# An antibody Fv against a DUF2007 domain protein

The starting design is an antibody Fv whose heavy-chain loops lie along a charged helix of the target, a DUF2007 domain-containing protein from Bacillales. Its light chain meets the beginning of that helix and the target's C-terminal end. The structures and binding effects described here may be plausible, but all are computed and none is measured.

Target: MGCRCMWIKWVTIHESYGLPRIAQECRRYLEMKGIRVRLLSKQTKKAGHVYTLQVPLAQQEQAKVLLRDFKNTLK

Starting design: VH: QVQLVQSGAEVKKPGASVKVSCKASGYISTFDYIQWVRQAPGQGLEWMGEITLEDDKTEYTENFKDRVTMTRDTSTSTVYMELSSLRSEDTAVYYCARLPALFAPFYSLIVWGQGTLVTVSS VL: DIQMTQSPSSLSASVGDRVTITCGASENVYIRLNWYQQKPGKAPKLLIYGASNLKDGVPSRFSGSGSGTDFTLTISSLQPEDFATYYCQNLLDYPLTFGQGTKVEIK

Folding the sequences together gives this model.
């Protein structure tokens, strides 16, 4: 019973305020590129939503590169 | 090529409901959106809402959210927009339009249906 | 809600004129903005997506520019088939609002 190879450590790579349409687009983009993604939505004291993108630690560096590419489509 | 074909013109009385269909011929991606836009006679385009084809999640403009429902039948590649409690100011042409995901290279697949005239009169 | 304000509301021009239409957003929409052309009795047609990208098959006399809150559609040499109403649309966030339109008429 010593093997824990099913454990995934999730790390946050991005948080944003608002923009639910863009947040879902970013999740879809990362998933299409093979990244496992958790997109969390939390209502805040500011009467809006914070969107948190989490990925497995093992994919963190790859995901950060892809996230930068996605953010460039906003410019 | 993808084409969106909408149901025919409708004449309704105040207080009734109308359900407009938008059928896609050709490939529809789960990354796509179907938006609904209306245009009253002589007026501009008014965004009503959209349905996301990945999960059928809907978003509506505030002034329609209590009267509009957007749904999808995947077996027939058809999206529906139903507007209830009709008033004379709802007389308009109603368009569906397909939008790809914003990151996708399929921007050339943005297409509009031909429009559906809905006339509300007593 | 993001408001999209087009200027002018209408204009009269002659064939061969350079036409410029602006679209202002009340909040930053980055480059998430499309331009459409609509002729009477017809559905809108995509011209420009992502502020500046010309849709395949649209003549090169059409161009789009801008980012953030200030956007411009330009027709370098107006042709008879370009007399229409033009709309911008915000695609950043809900509601995906349109500008009120700019009608380009024959002088």
């Amino acid at each position: 019973m010593g093997c824990r190879c099913m454990w995934i450590k999730w790390v946050t790579i991005h948080e944003s305020y608002g923009l639910p349409r863009i947040a879902q687009e970013c999740r879809r983009y990362l998933e299409m590129k093979g990244i496992r993604v958790r997109l969390l939505s939390k209502q805040t004291k500011k009467a809006g939503h914070v969107y948190t993108l989490q990925v497995p630690l093992a994919q963190q560096e790859q995901a950060k590169v892809l996230l930068r590419d996605f953010k460039n489509t906003l410019k | 090529q993808v084409q969106l074909v909408q149901s025919g013109a409708e004449v309704k009385k105040p207080g009734a409901s109308v359900k407009v269909s938008c059928k896609a011929s050709g490939y529809i991606s789960t990354f796509d959106y179907i938006q609904w836009v209306r245009q009253a006679p002589g007026q501009g385009l008014e965004w009503m809402g959209e349905i996301t084809l990945e999960d059928d999640k809907t978003e509506y403009t505030e002034n329609f959210k209590d009267r509009v429902t957007m749904t999808r039948d995947t077996s027939t590649s058809t999206v529906y927009m139903e507007l209830s409690s009709l008033r004379s100011e709802d007389t308009a042409v109603y368009y569906c339009a397909r939008l790809p995901a914003l990151f996708a290279p399929f921007y050339s697949l943005i297409v509009w249906g031909q429009g559906t005239l809905v006339t509300v009169s007593s | 809600d993001i408001q999209m304000t087009q200027s002018p509301s209408s204009l009269s021009a002659s064939v061969g004129d350079r036409v410029t239409i602006t679209c202002g957003a009340s909040e930053n929409v980055y480059i998430r903005l499309n331009w459409y052309q609509q002729k009477p009795g017809k559905a809108p047609k995509l011209l420009i997506y992502g502020a500046s990208n010309l849709k395949d098959g649209v003549p090169s006399r059409f161009s789009g520019s801008g980012s953030g809150t200030d956007f411009t559609l330009t027709i370098s040499s107006l042709q008879p088939e370009d007399f229409a109403t033009y709309y911008c649309q915000n695609l950043l966030d809900y509601p995906l609002t349109f500008g009120q339109g700019t009608k380009v008429e024959i002088k």

Numbering runs sequentially along each chain. Binder residues are marked heavy or light, and unmarked residues belong to the target.

Arg21 forms a salt bridge with heavy Glu50 and is surrounded by heavy Tyr33 and the light CDR3 loop. Further along the helix, heavy Phe103 lies across Glu25, Arg28, Tyr29 and Met32.

## The heavy loops around Glu25

Heavy Ala101 grazes Glu25, while heavy Tyr107 has no lasting target contact. How does changing both to Ser compare with the start? It probably outperforms it, and becomes the running best. Heavy Ser101 hydrogen-bonds to Glu25, a natural pairing of hydroxyl and carboxylate, while heavy Ser107 stays off the target. That bond may help, but the substitutions are not tested apart.

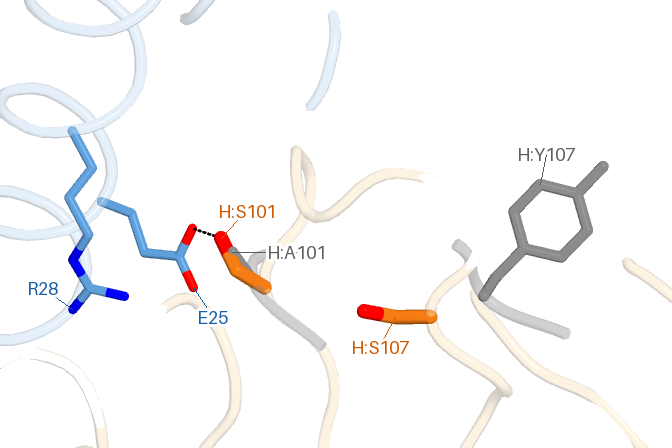
Heavy Ala101 to Ser and Tyr107 to Ser near Glu25 and Arg28, with old side chains gray, new ones orange and target residues blue. These views use one predicted model apiece and draw its polar contacts as dashes; the description keeps to bonds found in a majority of the models.

Heavy Phe31 rests on Arg28, heavy Tyr33 packs on Arg21 and Glu25 and hydrogen-bonds to Glu25 and Arg28, and heavy Phe106 makes no stable contact. Which way does binding move with heavy Phe31 to Tyr, Tyr33 to Phe and Phe106 to Lys? Upward, by prediction, so all three carry forward. Heavy Tyr31 also reaches Met32, heavy Phe33 keeps the packing without the hydrogen bonds, and heavy Lys106 stays clear. Heavy Ser101 loses its bond too, suggesting that these polar contacts are dispensable.

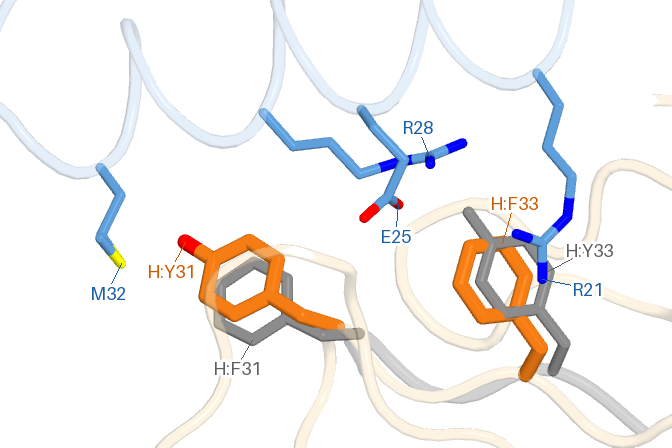
Heavy Tyr33 to Phe and Phe31 to Tyr, with Arg21, Glu25, Arg28 and Met32.

## The charged helix and its leading edge

Heavy Asp55 pairs with Arg27, and light Arg32 touches Leu74 close to the like-charged Arg21. Light Asp93 packs on Leu19, Pro20 and Arg21 and hydrogen-bonds to the backbone of Arg21 and Ile22. Would heavy Asp55 to Tyr, light Arg32 to Phe and light Asp93 to Tyr disrupt binding? Yes, severely, in the prediction. No reliable pose emerges, so we can only suspect the loss of the aspartates' polar contacts.

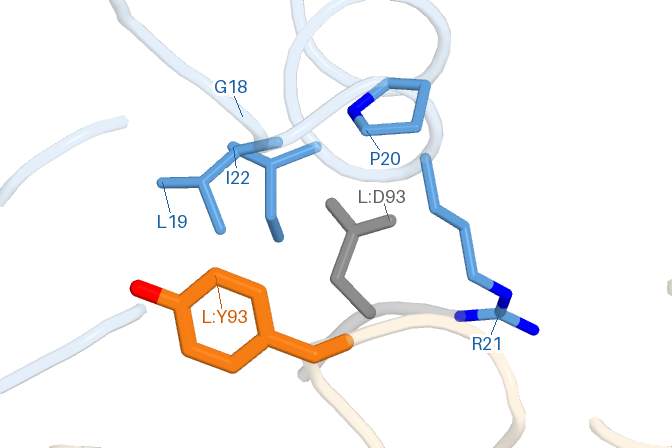
Light Asp93 to Tyr, laid onto the earlier pose, beside Gly18 through Ile22.

Heavy Phe33 covers Arg21 and Glu25, heavy Glu54 pairs with Arg27 and Arg28, and heavy Phe103 spans Glu25 to Met32. How do heavy Phe33 to Val, Glu54 to Ile and Phe103 to Met alter recognition? Predicted recognition worsens greatly. The valine and isoleucine only brush the target, and the methionine keeps just Tyr29. Broad rings probably cover this helix better.

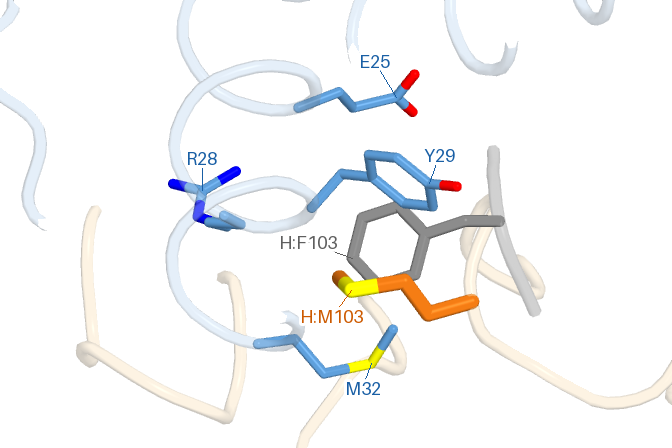
Heavy Phe103 to Met, with Glu25, Arg28, Tyr29 and Met32.

Heavy Thr52 skims Arg28, heavy Glu54 bridges Arg27 and Arg28, and light Tyr94 lies on Arg21. Is a variant with heavy Thr52 to Ile, heavy Glu54 to Asp and light Tyr94 to Leu the better binder? No, it is predicted to be far worse. Heavy Ile52 packs on Arg28 and light Leu94 on Arg21, but the shorter heavy Asp54 pairs only with Arg28. Lost reach or the missing ring could be responsible.

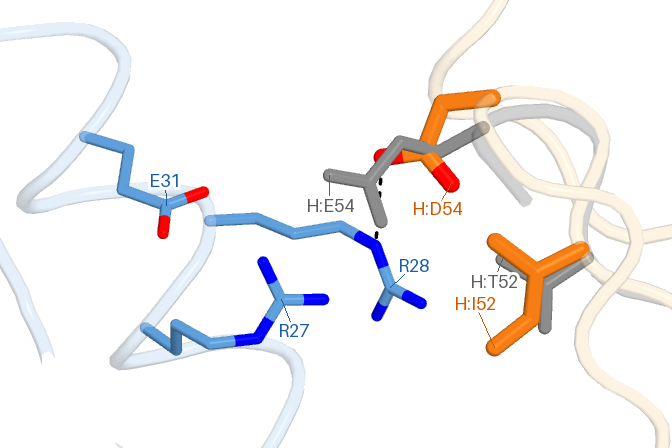
Heavy Glu54 to Asp and Thr52 to Ile, with Arg27, Arg28 and Glu31.

Heavy Tyr31 and Phe103 both contact Arg28 and Met32, while light Asp93 holds the helix's first turn. Should heavy Tyr31 to Trp, heavy Phe103 to Lys and light Asp93 to Asn bind worse than the running best? Yes, far worse is the prediction. The tryptophan gains a backbone hydrogen bond with Arg28 but leaves Met32, the lysine finds no steady partner, and the asparagine bonds to the Gly18 backbone instead. A charged chain probably suits the patch at Tyr29 and Met32 poorly.

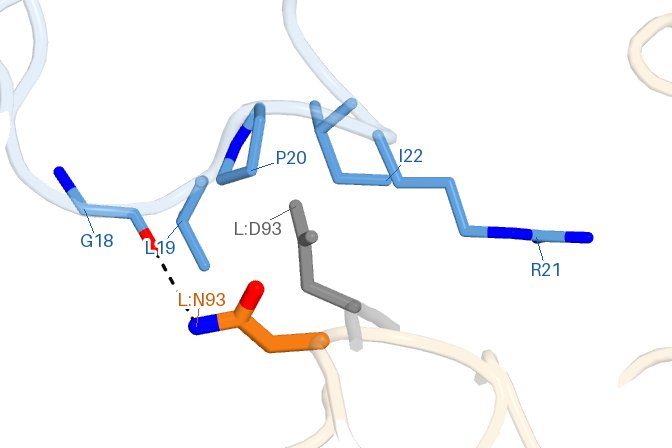
Light Asp93 to Asn, beside Gly18 through Ile22.

## The Arg21 pocket and the rims

Heavy Tyr31 sits on Arg28 and Met32, light Arg32 on Leu74, and light Leu96 on Arg21. How do heavy Tyr31 to Leu, light Arg32 to Tyr and light Leu96 to Phe compare with the running best? They probably fall far short. The pose shifts: light Tyr32 meets Leu19, light Phe96 adds Pro20, and heavy Leu31 loses Met32. Heavy Phe103 leaves Arg28 and Met32, perhaps because the new light-chain rings displace the helix.

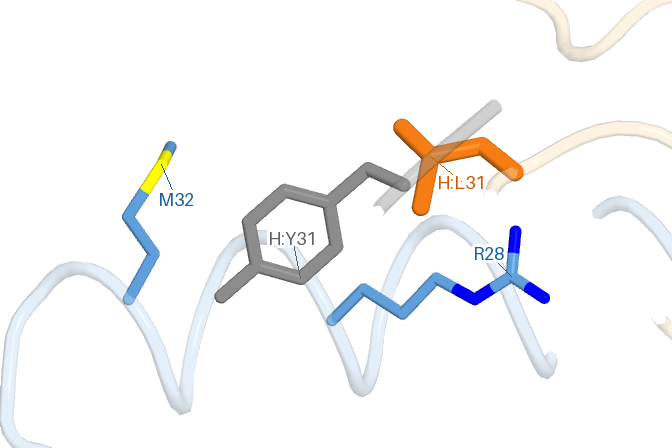
Heavy Tyr31 to Leu, with Arg28 and Met32.

Light Tyr30 packs on Leu74, and light Asp93 grips the backbone of Arg21 and Ile22. Where do light Tyr30 to Val and Asp93 to Met move binding? Downward, in the model. The valine scarcely reaches Leu74, and the methionine retains only Leu19. A helix's first turn exposes backbone NH groups, which a carboxylate probably satisfies much better than methionine can.

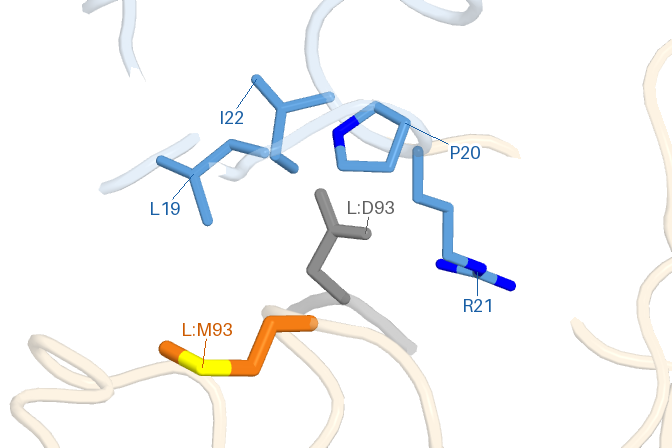
Light Asp93 to Met, beside Leu19 through Ile22.

Heavy Tyr31 contacts Arg28 and Met32, light Tyr30 contacts Leu74, and light Tyr94 contacts Arg21. Would heavy Tyr31 to Phe, light Tyr30 to Trp and light Tyr94 to Asn disturb binding? Yes, it is expected to weaken. Both new rings keep their partners, while light Asn94 trades packing on Arg21 for a hydrogen bond. Light Asp93 also loses its bond to Ile22, so the cost may lie in this loop.

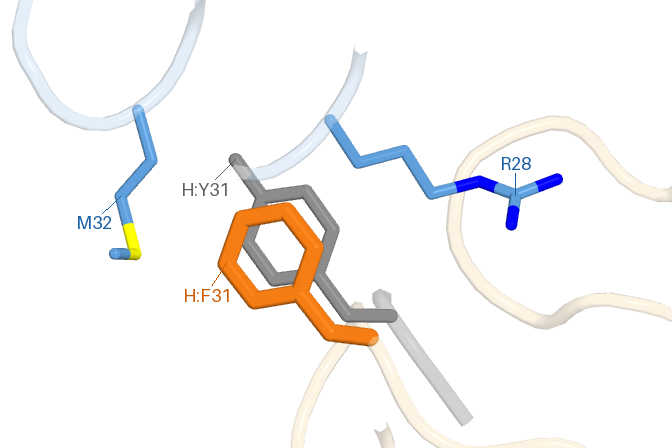
Heavy Tyr31 to Phe, with Arg28 and Met32.

Heavy Leu99 just reaches Arg21, whose backbone light Asp93 binds. What do heavy Leu99 to Glu and light Asp93 to Met do to recognition? It is predicted to worsen sharply. The glutamate forms no salt bridge with Arg21, and the methionine again keeps only Leu19. An unpaired charge may compound the loss of the backbone bonds.

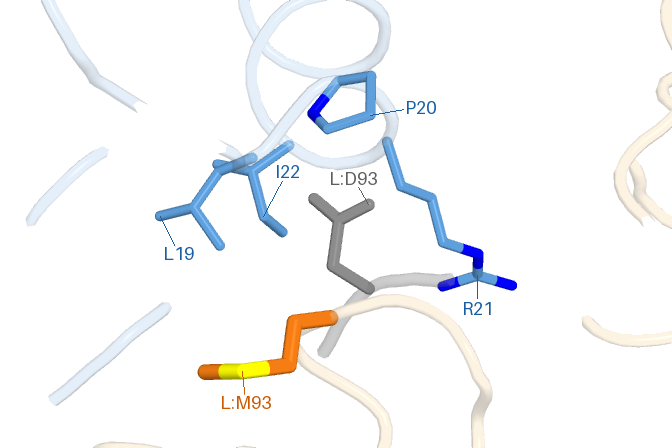
Light Asp93 to Met, with Leu19, Pro20, Arg21 and Ile22.

Heavy Phe103 covers Glu25, Arg28, Tyr29 and Met32, and light Leu91 grazes Arg21. Do heavy Phe103 to Val and light Leu91 to Tyr make a better binder? No, a worse one is predicted. Light Tyr91 gains a backbone hydrogen bond with Arg21, but the valine reaches only Tyr29 and Met32. It is probably too small for this surface.

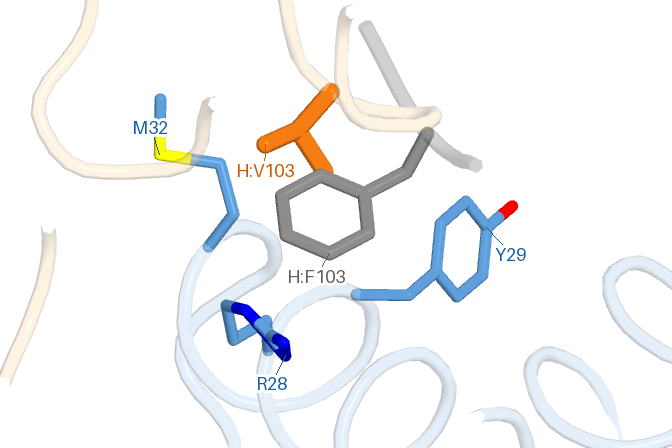
Heavy Phe103 to Val, with the old binder laid onto the new pose, beside Arg28, Tyr29 and Met32.

## Heavy CDR2 at Arg27, Arg28 and Glu31

Heavy Thr52 skims Arg28, and heavy Glu54 pairs with Arg27 and Arg28 while lying near the like-charged Glu31. Should heavy Thr52 to Ser and Glu54 to Tyr bind worse than the running best? No, the variant is predicted to bind better and becomes the running best. Heavy Ser52 still only skims Arg28, while heavy Tyr54 packs on Arg28 and Glu31 and hydrogen-bonds to Glu31. Heavy Asp55 now pairs with both arginines. The likely benefit is turning a repulsion into a contact while a neighbour supplies the negative charge.

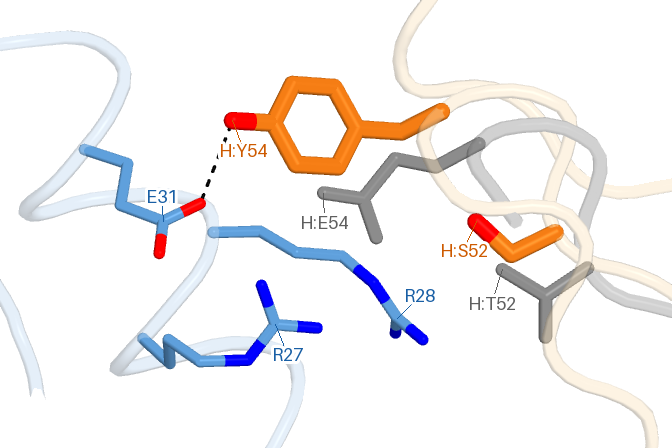
Heavy Glu54 to Tyr and Thr52 to Ser, with Arg27, Arg28 and Glu31.

Heavy Tyr54 lies on Arg28 and Glu31, heavy Asp55 pairs with Arg27 and Arg28, and light Leu96 touches Arg21. How do heavy Tyr54 to Pro, heavy Asp55 to Arg and light Leu96 to Ile fare against the running best? They probably underperform it badly. The isoleucine keeps Arg21, but the proline loses contact, and heavy Arg55 pairs with Glu31 while crowding Arg27. Losing the ring and reversing the charge may both hurt.

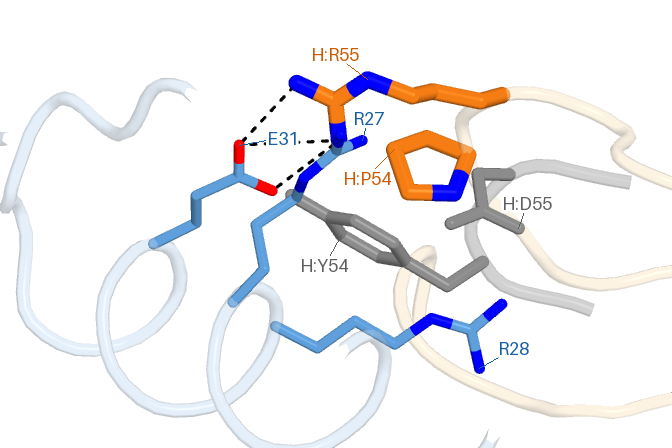
Heavy Asp55 to Arg and Tyr54 to Pro, with Arg27, Arg28 and Glu31.

## The CDR3 loops and the target's tail

Heavy Phe103 now reaches Phe70 as well as the charged helix, light Tyr30 covers Leu74 and Lys75, and light Leu92 touches Ile22. Which way do heavy Phe103 to Leu, light Tyr30 to Gln and light Leu92 to Ile take binding? Steeply downward, by prediction. Heavy Leu103 keeps only Tyr29 and Phe70, and both light residues move toward Leu19. The hold on the helix and the tail probably loosens together.

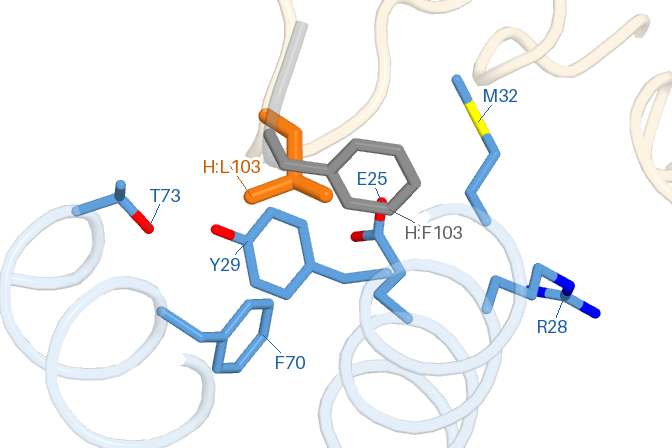
Heavy Phe103 to Leu, with Glu25, Arg28, Tyr29, Met32, Phe70 and Thr73.

Heavy Asp55 bridges Arg27 and Arg28, and light Tyr94 packs on Pro20 and Arg21. Would heavy Asp55 to Ala and light Tyr94 to Asn disrupt binding? Yes, the modelled loss is large. The alanine touches nothing steadily, while the asparagine hydrogen-bonds to Arg21 but leaves Pro20. With heavy position 54 already neutral, the arginines lose their remaining acidic partner, a plausible cause.

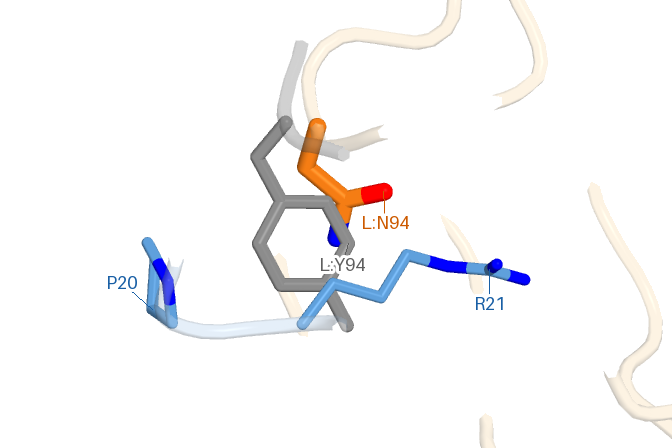
Light Tyr94 to Asn, with Pro20 and Arg21.

Heavy Ser101 brushes Glu25, light Ile31 packs on Lys75, and light Arg32 hydrogen-bonds to the Thr73 backbone. How do heavy Ser101 to Asp, light Ile31 to Phe and light Arg32 to Thr change recognition? Predicted recognition deteriorates greatly. The model finds no dependable pose, so repulsion between the new aspartate and Glu25 is only a guess.

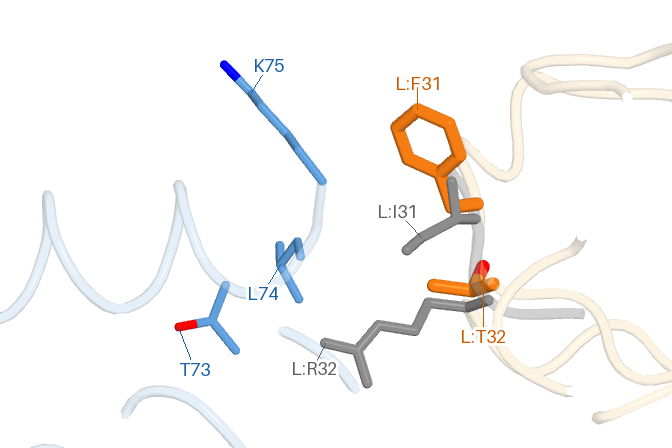
Light Ile31 to Phe and Arg32 to Thr, laid onto the earlier pose, beside Thr73, Leu74 and Lys75.

Heavy Leu102 packs on Ile22, Glu25 and Leu74, and light Asp93 binds the backbone of Arg21 and Ile22. Is the variant with heavy Leu102 to Thr and light Asp93 to Asn better? No, it is predicted to be much worse. The threonine adds a hydrogen bond to Glu25 and touches Thr73, but abandons Ile22 and Leu74. The asparagine bonds to Gly18 and Arg21, missing Ile22. The new polar contacts apparently cannot replace what is lost.

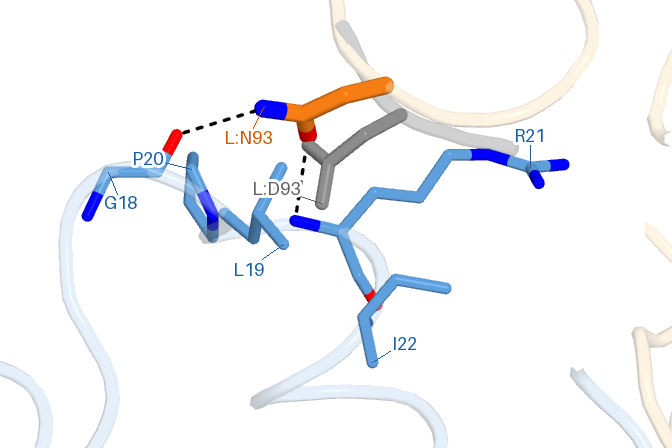
Light Asp93 to Asn, with Gly18, Leu19, Pro20, Arg21 and Ile22.

## What the target wants

The best design overall carries heavy Tyr31, Phe33, Ser52, Tyr54, Ser101, Lys106 and Ser107, with the light chain unchanged. It has a confidently modelled interface and is predicted to bind far better than the start.

Final design: VH: QVQLVQSGAEVKKPGASVKVSCKASGYISTYDFIQWVRQAPGQGLEWMGEISLYDDKTEYTENFKDRVTMTRDTSTSTVYMELSSLRSEDTAVYYCARLPSLFAPKSSLIVWGQGTLVTVSS VL: DIQMTQSPSSLSASVGDRVTITCGASENVYIRLNWYQQKPGKAPKLLIYGASNLKDGVPSRFSGSGSGTDFTLTISSLQPEDFATYYCQNLLDYPLTFGQGTKVEIK

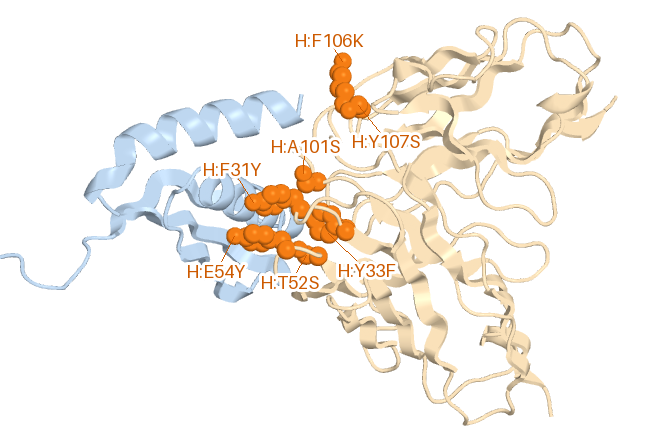
The final complex, with the target pale blue, the binder pale orange and side chains that differ from the start as orange spheres.

Every variant combines substitutions, so the lessons for single positions are inferences. The predictions favor aromatic cover along the helix: heavy Phe33 on Arg21, Glu25 and Arg28, heavy Tyr54 on Arg28 and Glu31, heavy Phe103 from Glu25 to Met32 and across to Phe70, and light Tyr94 on Pro20 and Arg21. They also favor hydrophobic heavy Leu102 between Ile22 and Leu74, and light Tyr30 on the tail.

Acids appear useful where they have a definite partner: heavy Glu50 with Arg21, heavy Asp55 with Arg27 and Arg28, and light Asp93 with the backbone at the helix's start. The predictions argue against replacing those aspartates, exchanging heavy Phe103 for a non-aromatic residue, adding acids at heavy 99 or 101, or giving up broad packing for an extra hydrogen bond.